Designing a minibinder against the J domain of DnaJ

The binder covers a largely helical face of the J domain of the chaperone protein DnaJ from Rhodopseudomonas sp., where aromatic and aliphatic side chains lie among charged ones and a loop adds a histidine. It is an 88-residue minibinder that meets this surface mainly with its first and fourth helices. Every structure and outcome here is a prediction from a structural model, and none has been checked by experiment.

Target sequence: CYYETLEVERNADDSTLKSAFRKLAMKWHPDRNPGDPQCEIKFKEINEAYEVLKDGDKRAAYDRYG

Starting design: SVIMELLKAANELADSVGAEAAMKNLKKLAKLVSKYAGYLSKSDVRKIRALLSRAEALIKRYDPNDKKLQKQIEDTADDIFYILANPQ

Predicted starting complex, target first:
Amino acid sequence: CYYETLEVERNADDSTLKSAFRKLAMKWHPDRNPGDPQCEIKFKEINEAYEVLKDGDKRAAYDRYG
Amino acid sequence: SVIMELLKAANELADSVGAEAAMKNLKKLAKLVSKYAGYLSKSDVRKIRALLSRAEALIKRYDPNDKKLQKQIEDTADDIFYILANPQ
């Protein structure tokens, strides 16, 4: 679940989603954790979730079908 | 690290409340981007500088009753953050 990935509630507004993304992106950034495959996986997961949830049309589709 | 310092500054801009804090944080981020431009691709620097100019223009028009403007400022800062987090 993308909402669980970003550690936010399903009804989070855009500002909450963006703030959560930035916090997690800094935590799991490869530059902070060089060579750690767990961090690379987590960072990719966070970006995937954010790409869908930051876009209103993609988010609406995800909420309906996902 | 350089990227982490840049990300922190972009986050501070995105979280800014009020025109004074936003302008202060924008100038801080702009200085860091110029200082550390060598760590970034030319394409990323060009995109970030365009976004910084846009953010400055939006902050100069700041109106606490204009929620659309406030969202535009946050969105612009978030775009800068995203480029810094995911460099080309």
């Amino acid at each position: 679940c993308y909402y669980e990935t970003l550690e936010v509630e399903r009804n989070a507004d855009d500002s909450t989603l963006k703030s959560a993304f930035r916090k997690l992106a800094m935590k799991w950034h490869p530059d902070r954790n060089p060579g750690d495959p767990q961090c690379e996986i987590k960072f990719k997961e966070i970006n995937e979730a954010y790409e869908v949830l930051k876009d209103g049309d993609k988010r609406a589709a995800y909420d309906r079908y996902g | 690290s350089v990227i982490m310092e840049l990300l922190k500054a972009a986050n501070e801009l995105a979280d800014s409340v009020g025109a004074e804090a936003a302008m202060k944080n924008l100038k801080k981020l702009a200085k860091l981007v110029s200082k550390y431009a060598g760590y970034l691709s030319k394409s990323d620097v060009r995109k970030i500088r365009a976004l910084l100019s846009r953010a400055e223009a939006l902050i100069k028009r700041y109106d606490p009753n204009d929620k659309k403007l406030q969202k535009q400022i946050e969105d612009t800062a978030d775009d800068i953050f995203y480029i810094l987090a995911n460099p080309q």

At the outset, binder helix 1 lies against target R22, M26, H29, D31 and R32. Helix 4 runs from target D14, S15 and K18 past F21, R22 and A25, and also reaches Y50 and E51. Each candidate is made from the best design so far, called the working design, and is compared with it.

1. K8->G + D78->E is predicted to boost binding. In helix 4, D78 rests against target K18, forms a salt bridge with R22 and hydrogen bonds to Y50. The longer glutamate keeps all of this and also packs against R22 and Y50, while position 8 in helix 1 only grazes target M26 before and after. The extra reach is a plausible cause, though the changes are not tested separately. Both enter the working design.

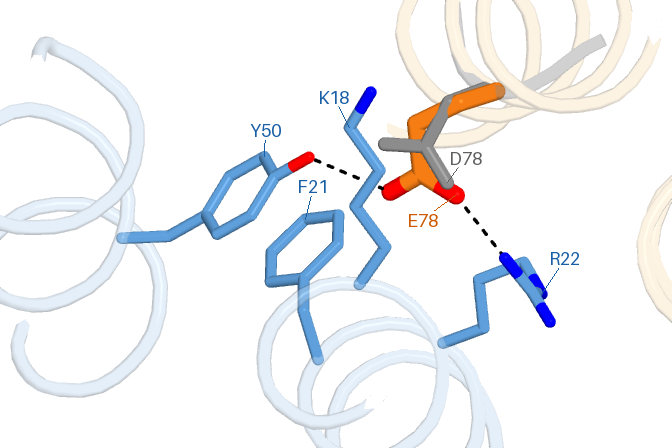
D78->E beside target K18, F21, R22 and Y50, with the old side chain gray, the new one orange and target residues blue. The close-ups each come from a single predicted structure, whose polar contacts are dashed; the text counts only contacts that most of the models share.

2. K71->H makes no appreciable difference to predicted binding. K71 in helix 4 pairs with target D14 but also sits near the positive K18, whereas histidine makes no lasting contact. Losing an attraction and a repulsion together may balance out. K71 stays.

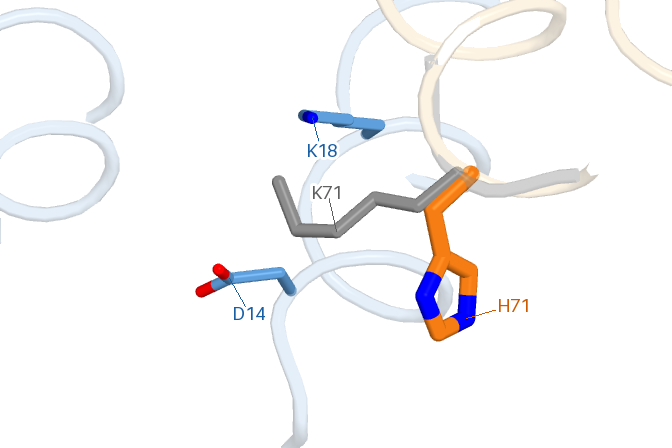
K71->H with target D14 and K18.

3. E78->F makes the design more likely to bind, by the model. The salt bridge to target R22 and the hydrogen bond to Y50 go, but the ring lies against K18, R22 and Y50 and now reaches F21. Binder N11 and E74 lose some packing. The long stems of lysine and arginine are hydrocarbon, so together with the aromatic rings they probably make a more hydrophobic site than their charges suggest. F78 is carried forward.

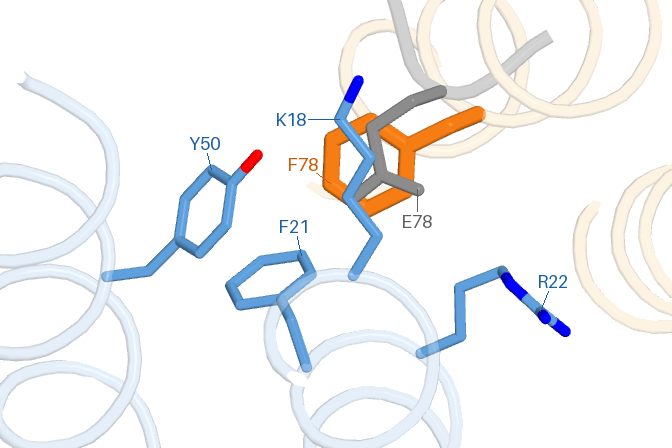
E78->F among target K18, F21, R22 and Y50.

4. For F78->Y + F81->E, the predicted effect is strongly negative. F81 in helix 4 had covered target F21, R22, A25 and M26, and the model now cannot place the binder reliably. Burying a carboxylate on that mostly nonpolar patch should be costly, although the new hydroxyl at 78 could contribute. Both phenylalanines stay.

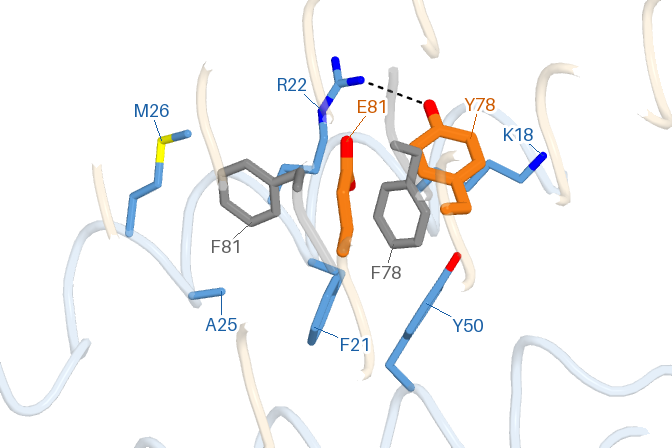
F78->Y + F81->E with target K18, F21, R22, A25, M26 and Y50.

5. E74->D + Y82->K is predicted to diminish binding sharply. Both sit in helix 4. The shorter aspartate loses the hydrogen bond to target S15. Lysine still touches target F21 and turns the hydrogen bond with E51 into a salt bridge, but gives up the tyrosine's packing against Y50. Either loss may matter, and a new contact between binder N86 and target F43 does not compensate. The candidate is dropped.

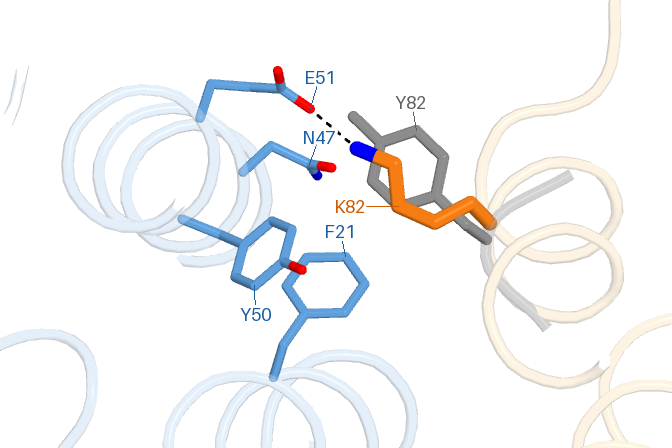
Y82->K near target F21, N47, Y50 and E51.

6. With I3->N + F81->Q, the design is far less likely to bind, by the model. I3 in helix 1 had leaned on target D31, and F81 on the patch around F21. No dependable arrangement emerges, so the new contacts cannot be read. Replacing hydrophobic side chains with polar amides plausibly weakens the packing, and neither change is kept.

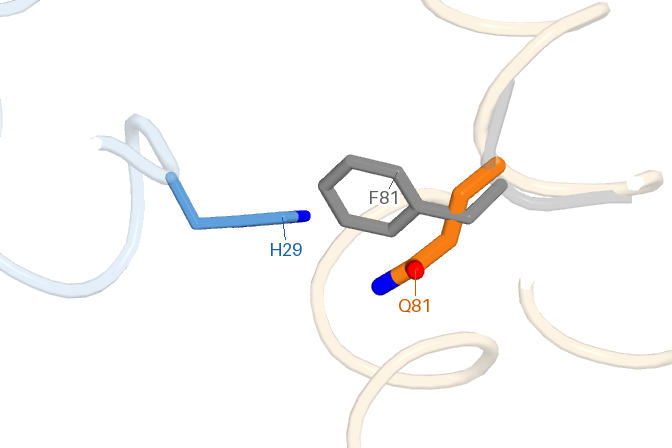
F81->Q with target H29, the old binder superimposed on the new pose.

7. A14->L + Y82->H leaves predicted binding about level. Leucine in helix 1 touches target R22 as alanine did. Histidine reproduces the tyrosine's packing against target F21 and Y50 and its hydrogen bond to E51, which suggests that another polar ring can serve here. Contact with target D31 passes from binder I3 to S1. The working design is unchanged.

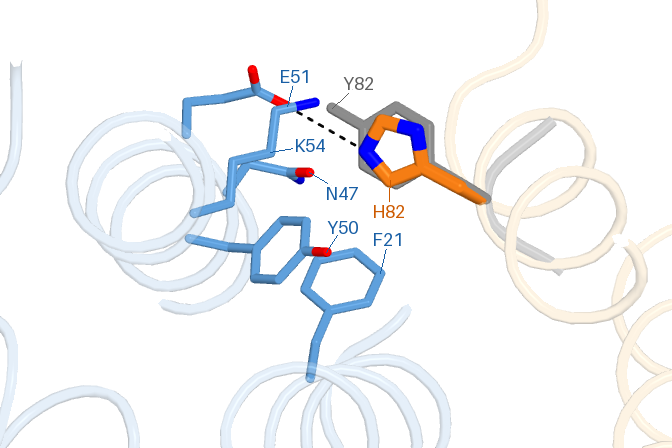
Y82->H with target F21, N47, Y50, E51 and K54.

8. The predicted effect of M4->D + F78->H is roughly neutral. M4 in helix 1 had spread over target M26, H29, D31 and R32, while aspartate holds only R32, adding a salt bridge. Histidine loses target F21 but hydrogen bonds to R22 and Y50, and binder I3, N11 and E74 pick up contacts. These gains may offset the lost packing. Neither change is adopted.

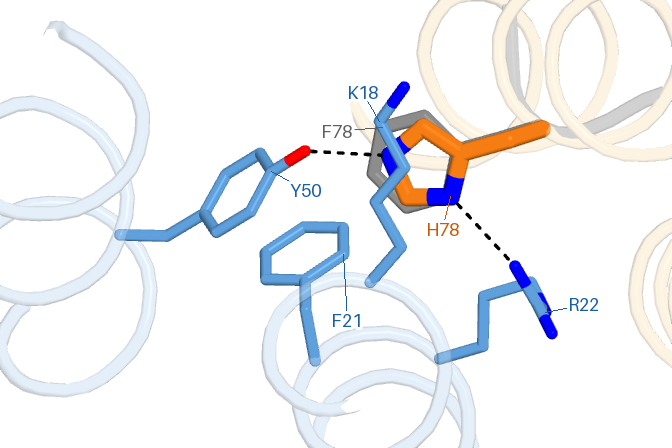
F78->H beside target K18, F21, R22 and Y50.

9. I3->E + M4->W is predicted to diminish binding. Tryptophan meets the same target residues as methionine, but glutamate leaves target D31 and only brushes H29. Binder S1 gains hydrogen bonds to D31, while binder A85 loses its backbone hydrogen bond to H29. Repulsion from D31 or the bulk of the indole could be shifting this end of the interface. I3 and M4 remain.

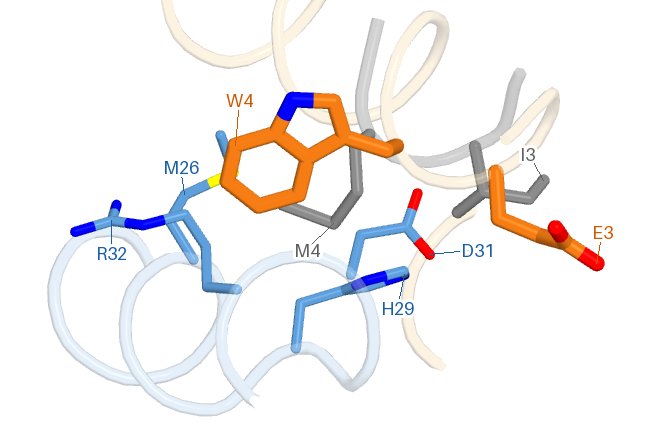
I3->E + M4->W with target M26, H29, D31 and R32.

10. F81->W + Y82->P has a large negative predicted effect. The original rings both lay against target F21, and without them the model finds no convincing placement. Proline removes a backbone hydrogen bond donor and may distort helix 4, while tryptophan may be too large for the site. The pair is discarded.

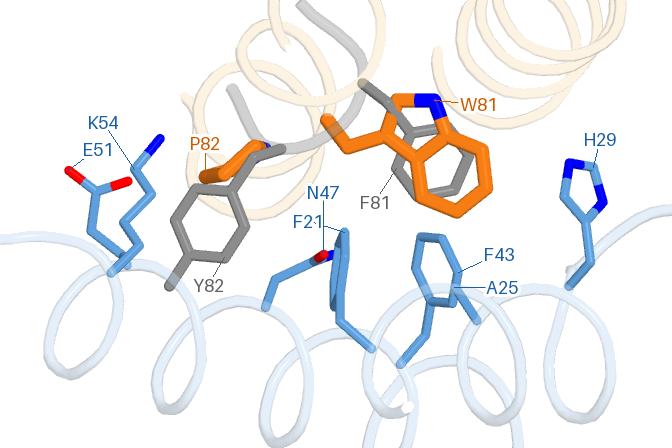
F81->W + Y82->P with target F21, A25, H29, F43, N47, E51 and K54, the old binder overlaid on the new pose.

11. N65->K is about as likely to bind as the working design, by the model. Neither side chain at this binder loop position makes a persistent contact with the target, which fits the result. N65 is retained.

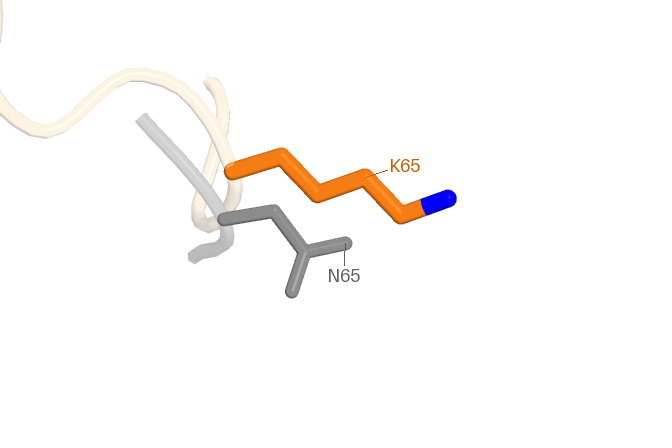
N65->K, with no target residue near enough to draw.

12. G8->E + A77->G leaves predicted binding much as it was. Where glycine had skimmed target M26, glutamate forms a salt bridge with R32. Position 77 in helix 4 stays off the target. The new bridge may be offset by glycine's weak preference for helices, or by binder I3 and A85 losing their holds on target D31 and H29. The candidate is set aside.

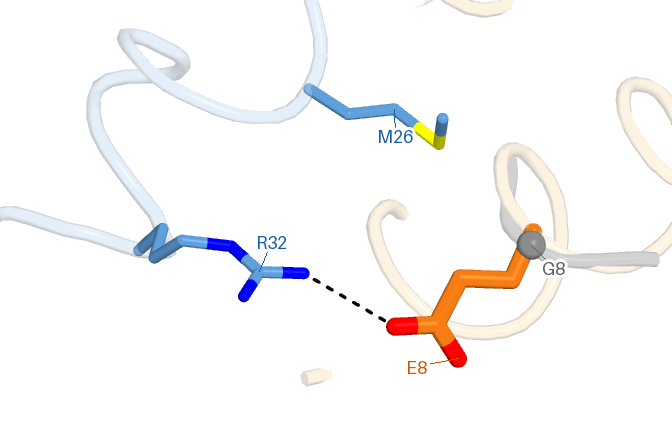
G8->E near target M26 and R32.

13. F78->D + F81->K makes binding much less likely, by the model. Both rings had pressed against target F21 and R22, and their charged replacements yield no trustworthy complex. Aspartate at 78 was compatible with the starting interface, so suspicion falls on the lysine or on losing both rings at once. Neither change survives.

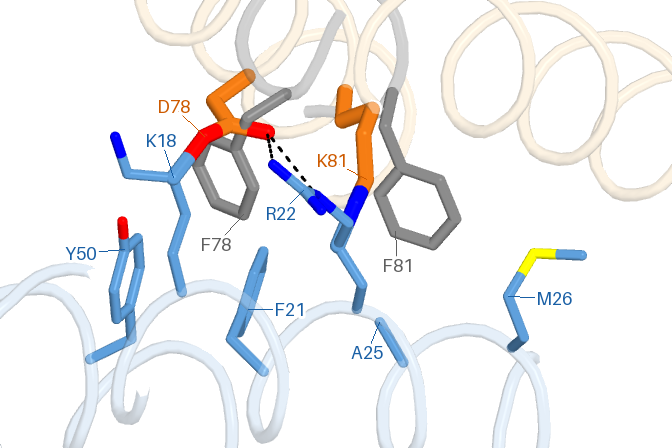
F78->D + F81->K with target K18, F21, R22, A25, M26 and Y50.

14. For A22->K + Q70->M, the predicted effect is positive. These binder positions, in helices 2 and 4, have no stable contact with the target before or after. Binder E74 regains packing against target S15 but also approaches the like-charged D14, so the contacts do not clearly explain the gain. Both changes join the working design.

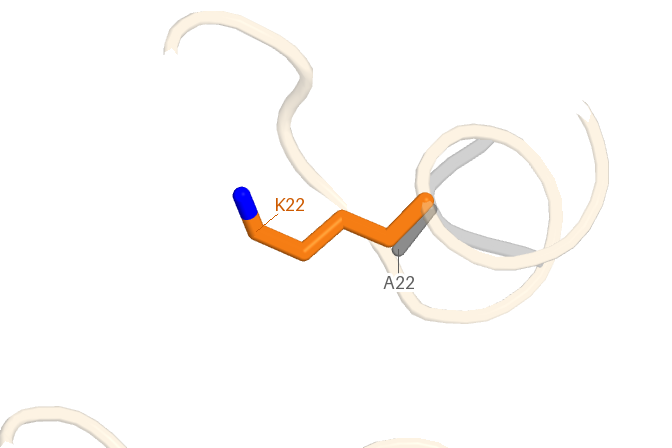
Binder A22->K, with no target residue close enough to show.

15. N11->D + A57->V has essentially no predicted effect. In helix 1, aspartate turns a hydrogen bond with target R22 into a salt bridge and still touches M26. Position 57 in helix 3 remains out of contact. Binder D15 already pairs with R22, so another acid may add little. The working design stands.

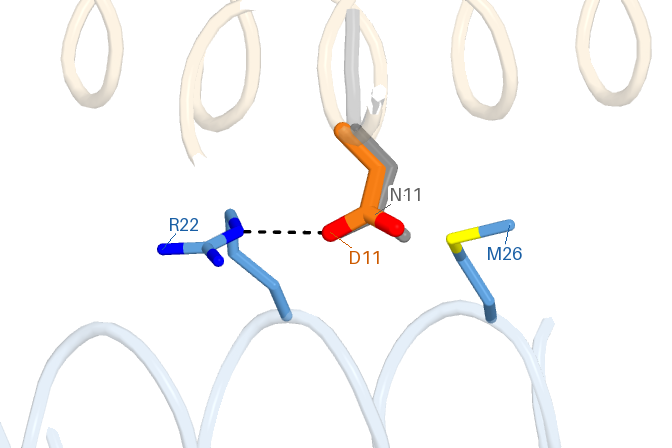
N11->D beside target R22 and M26.

16. L7->F + F81->Y is predicted to diminish binding greatly. In helix 1, L7 touched only target H29, and phenylalanine extends onto A25 and M26. Tyrosine at 81 loses those same residues, keeping F21 and R22 and hydrogen bonding to the R22 backbone. Binder I3 and N11 also lose packing. The rings may compete for space, or the hydroxyl may pull residue 81 out of place. Both changes are rejected.

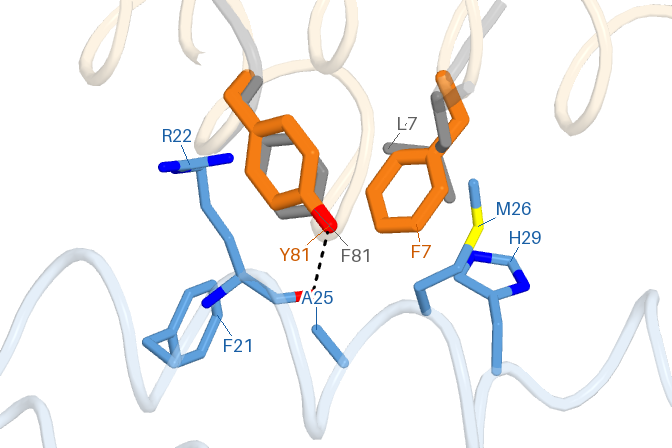
L7->F + F81->Y with target F21, R22, A25, M26 and H29.

The best design overall is candidate 14, which differs from the start by K8->G + A22->K + Q70->M + D78->F. By the model, it is far more likely to bind than the starting design, and its interface is predicted with confidence.

Final design: SVIMELLGAANELADSVGAEAKMKNLKKLAKLVSKYAGYLSKSDVRKIRALLSRAEALIKRYDPNDKKLMKQIEDTAFDIFYILANPQ

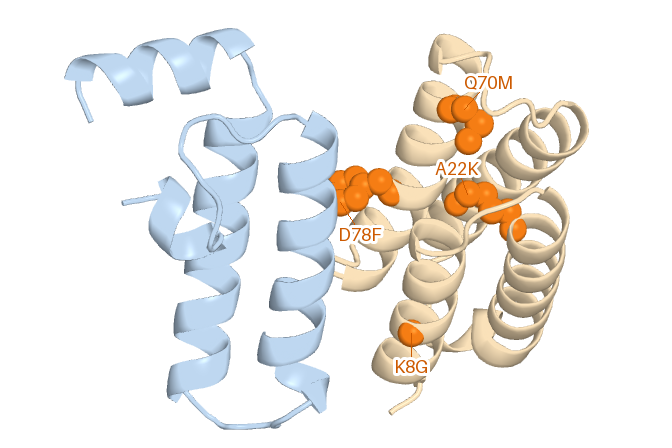
The final complex, with the target pale blue, the binder pale orange and side chains that differ from the start as orange spheres.

The predictions favor a cluster of rings on binder helix 4 around target F21. At 78, phenylalanine outperforms glutamate despite giving up a salt bridge, the only gain traced to a single change. At 81 they favor keeping phenylalanine: every candidate with a charged, polar or larger replacement fares far worse, though each carries another change. At 82, tyrosine or histidine can both pack and hydrogen bond to target E51, while candidates with lysine or proline do poorly.

Around this cluster, the favored design lays I3, M4 and L7 across the target from M26 to R32. Binder N11 and D15 engage target R22, D75 pairs with target K18, and E74 hydrogen bonds to target S15. The predictions caution against extra bulk at 4 and 7, though that evidence also comes from paired changes, and they give no reason to trade packing for new salt bridges.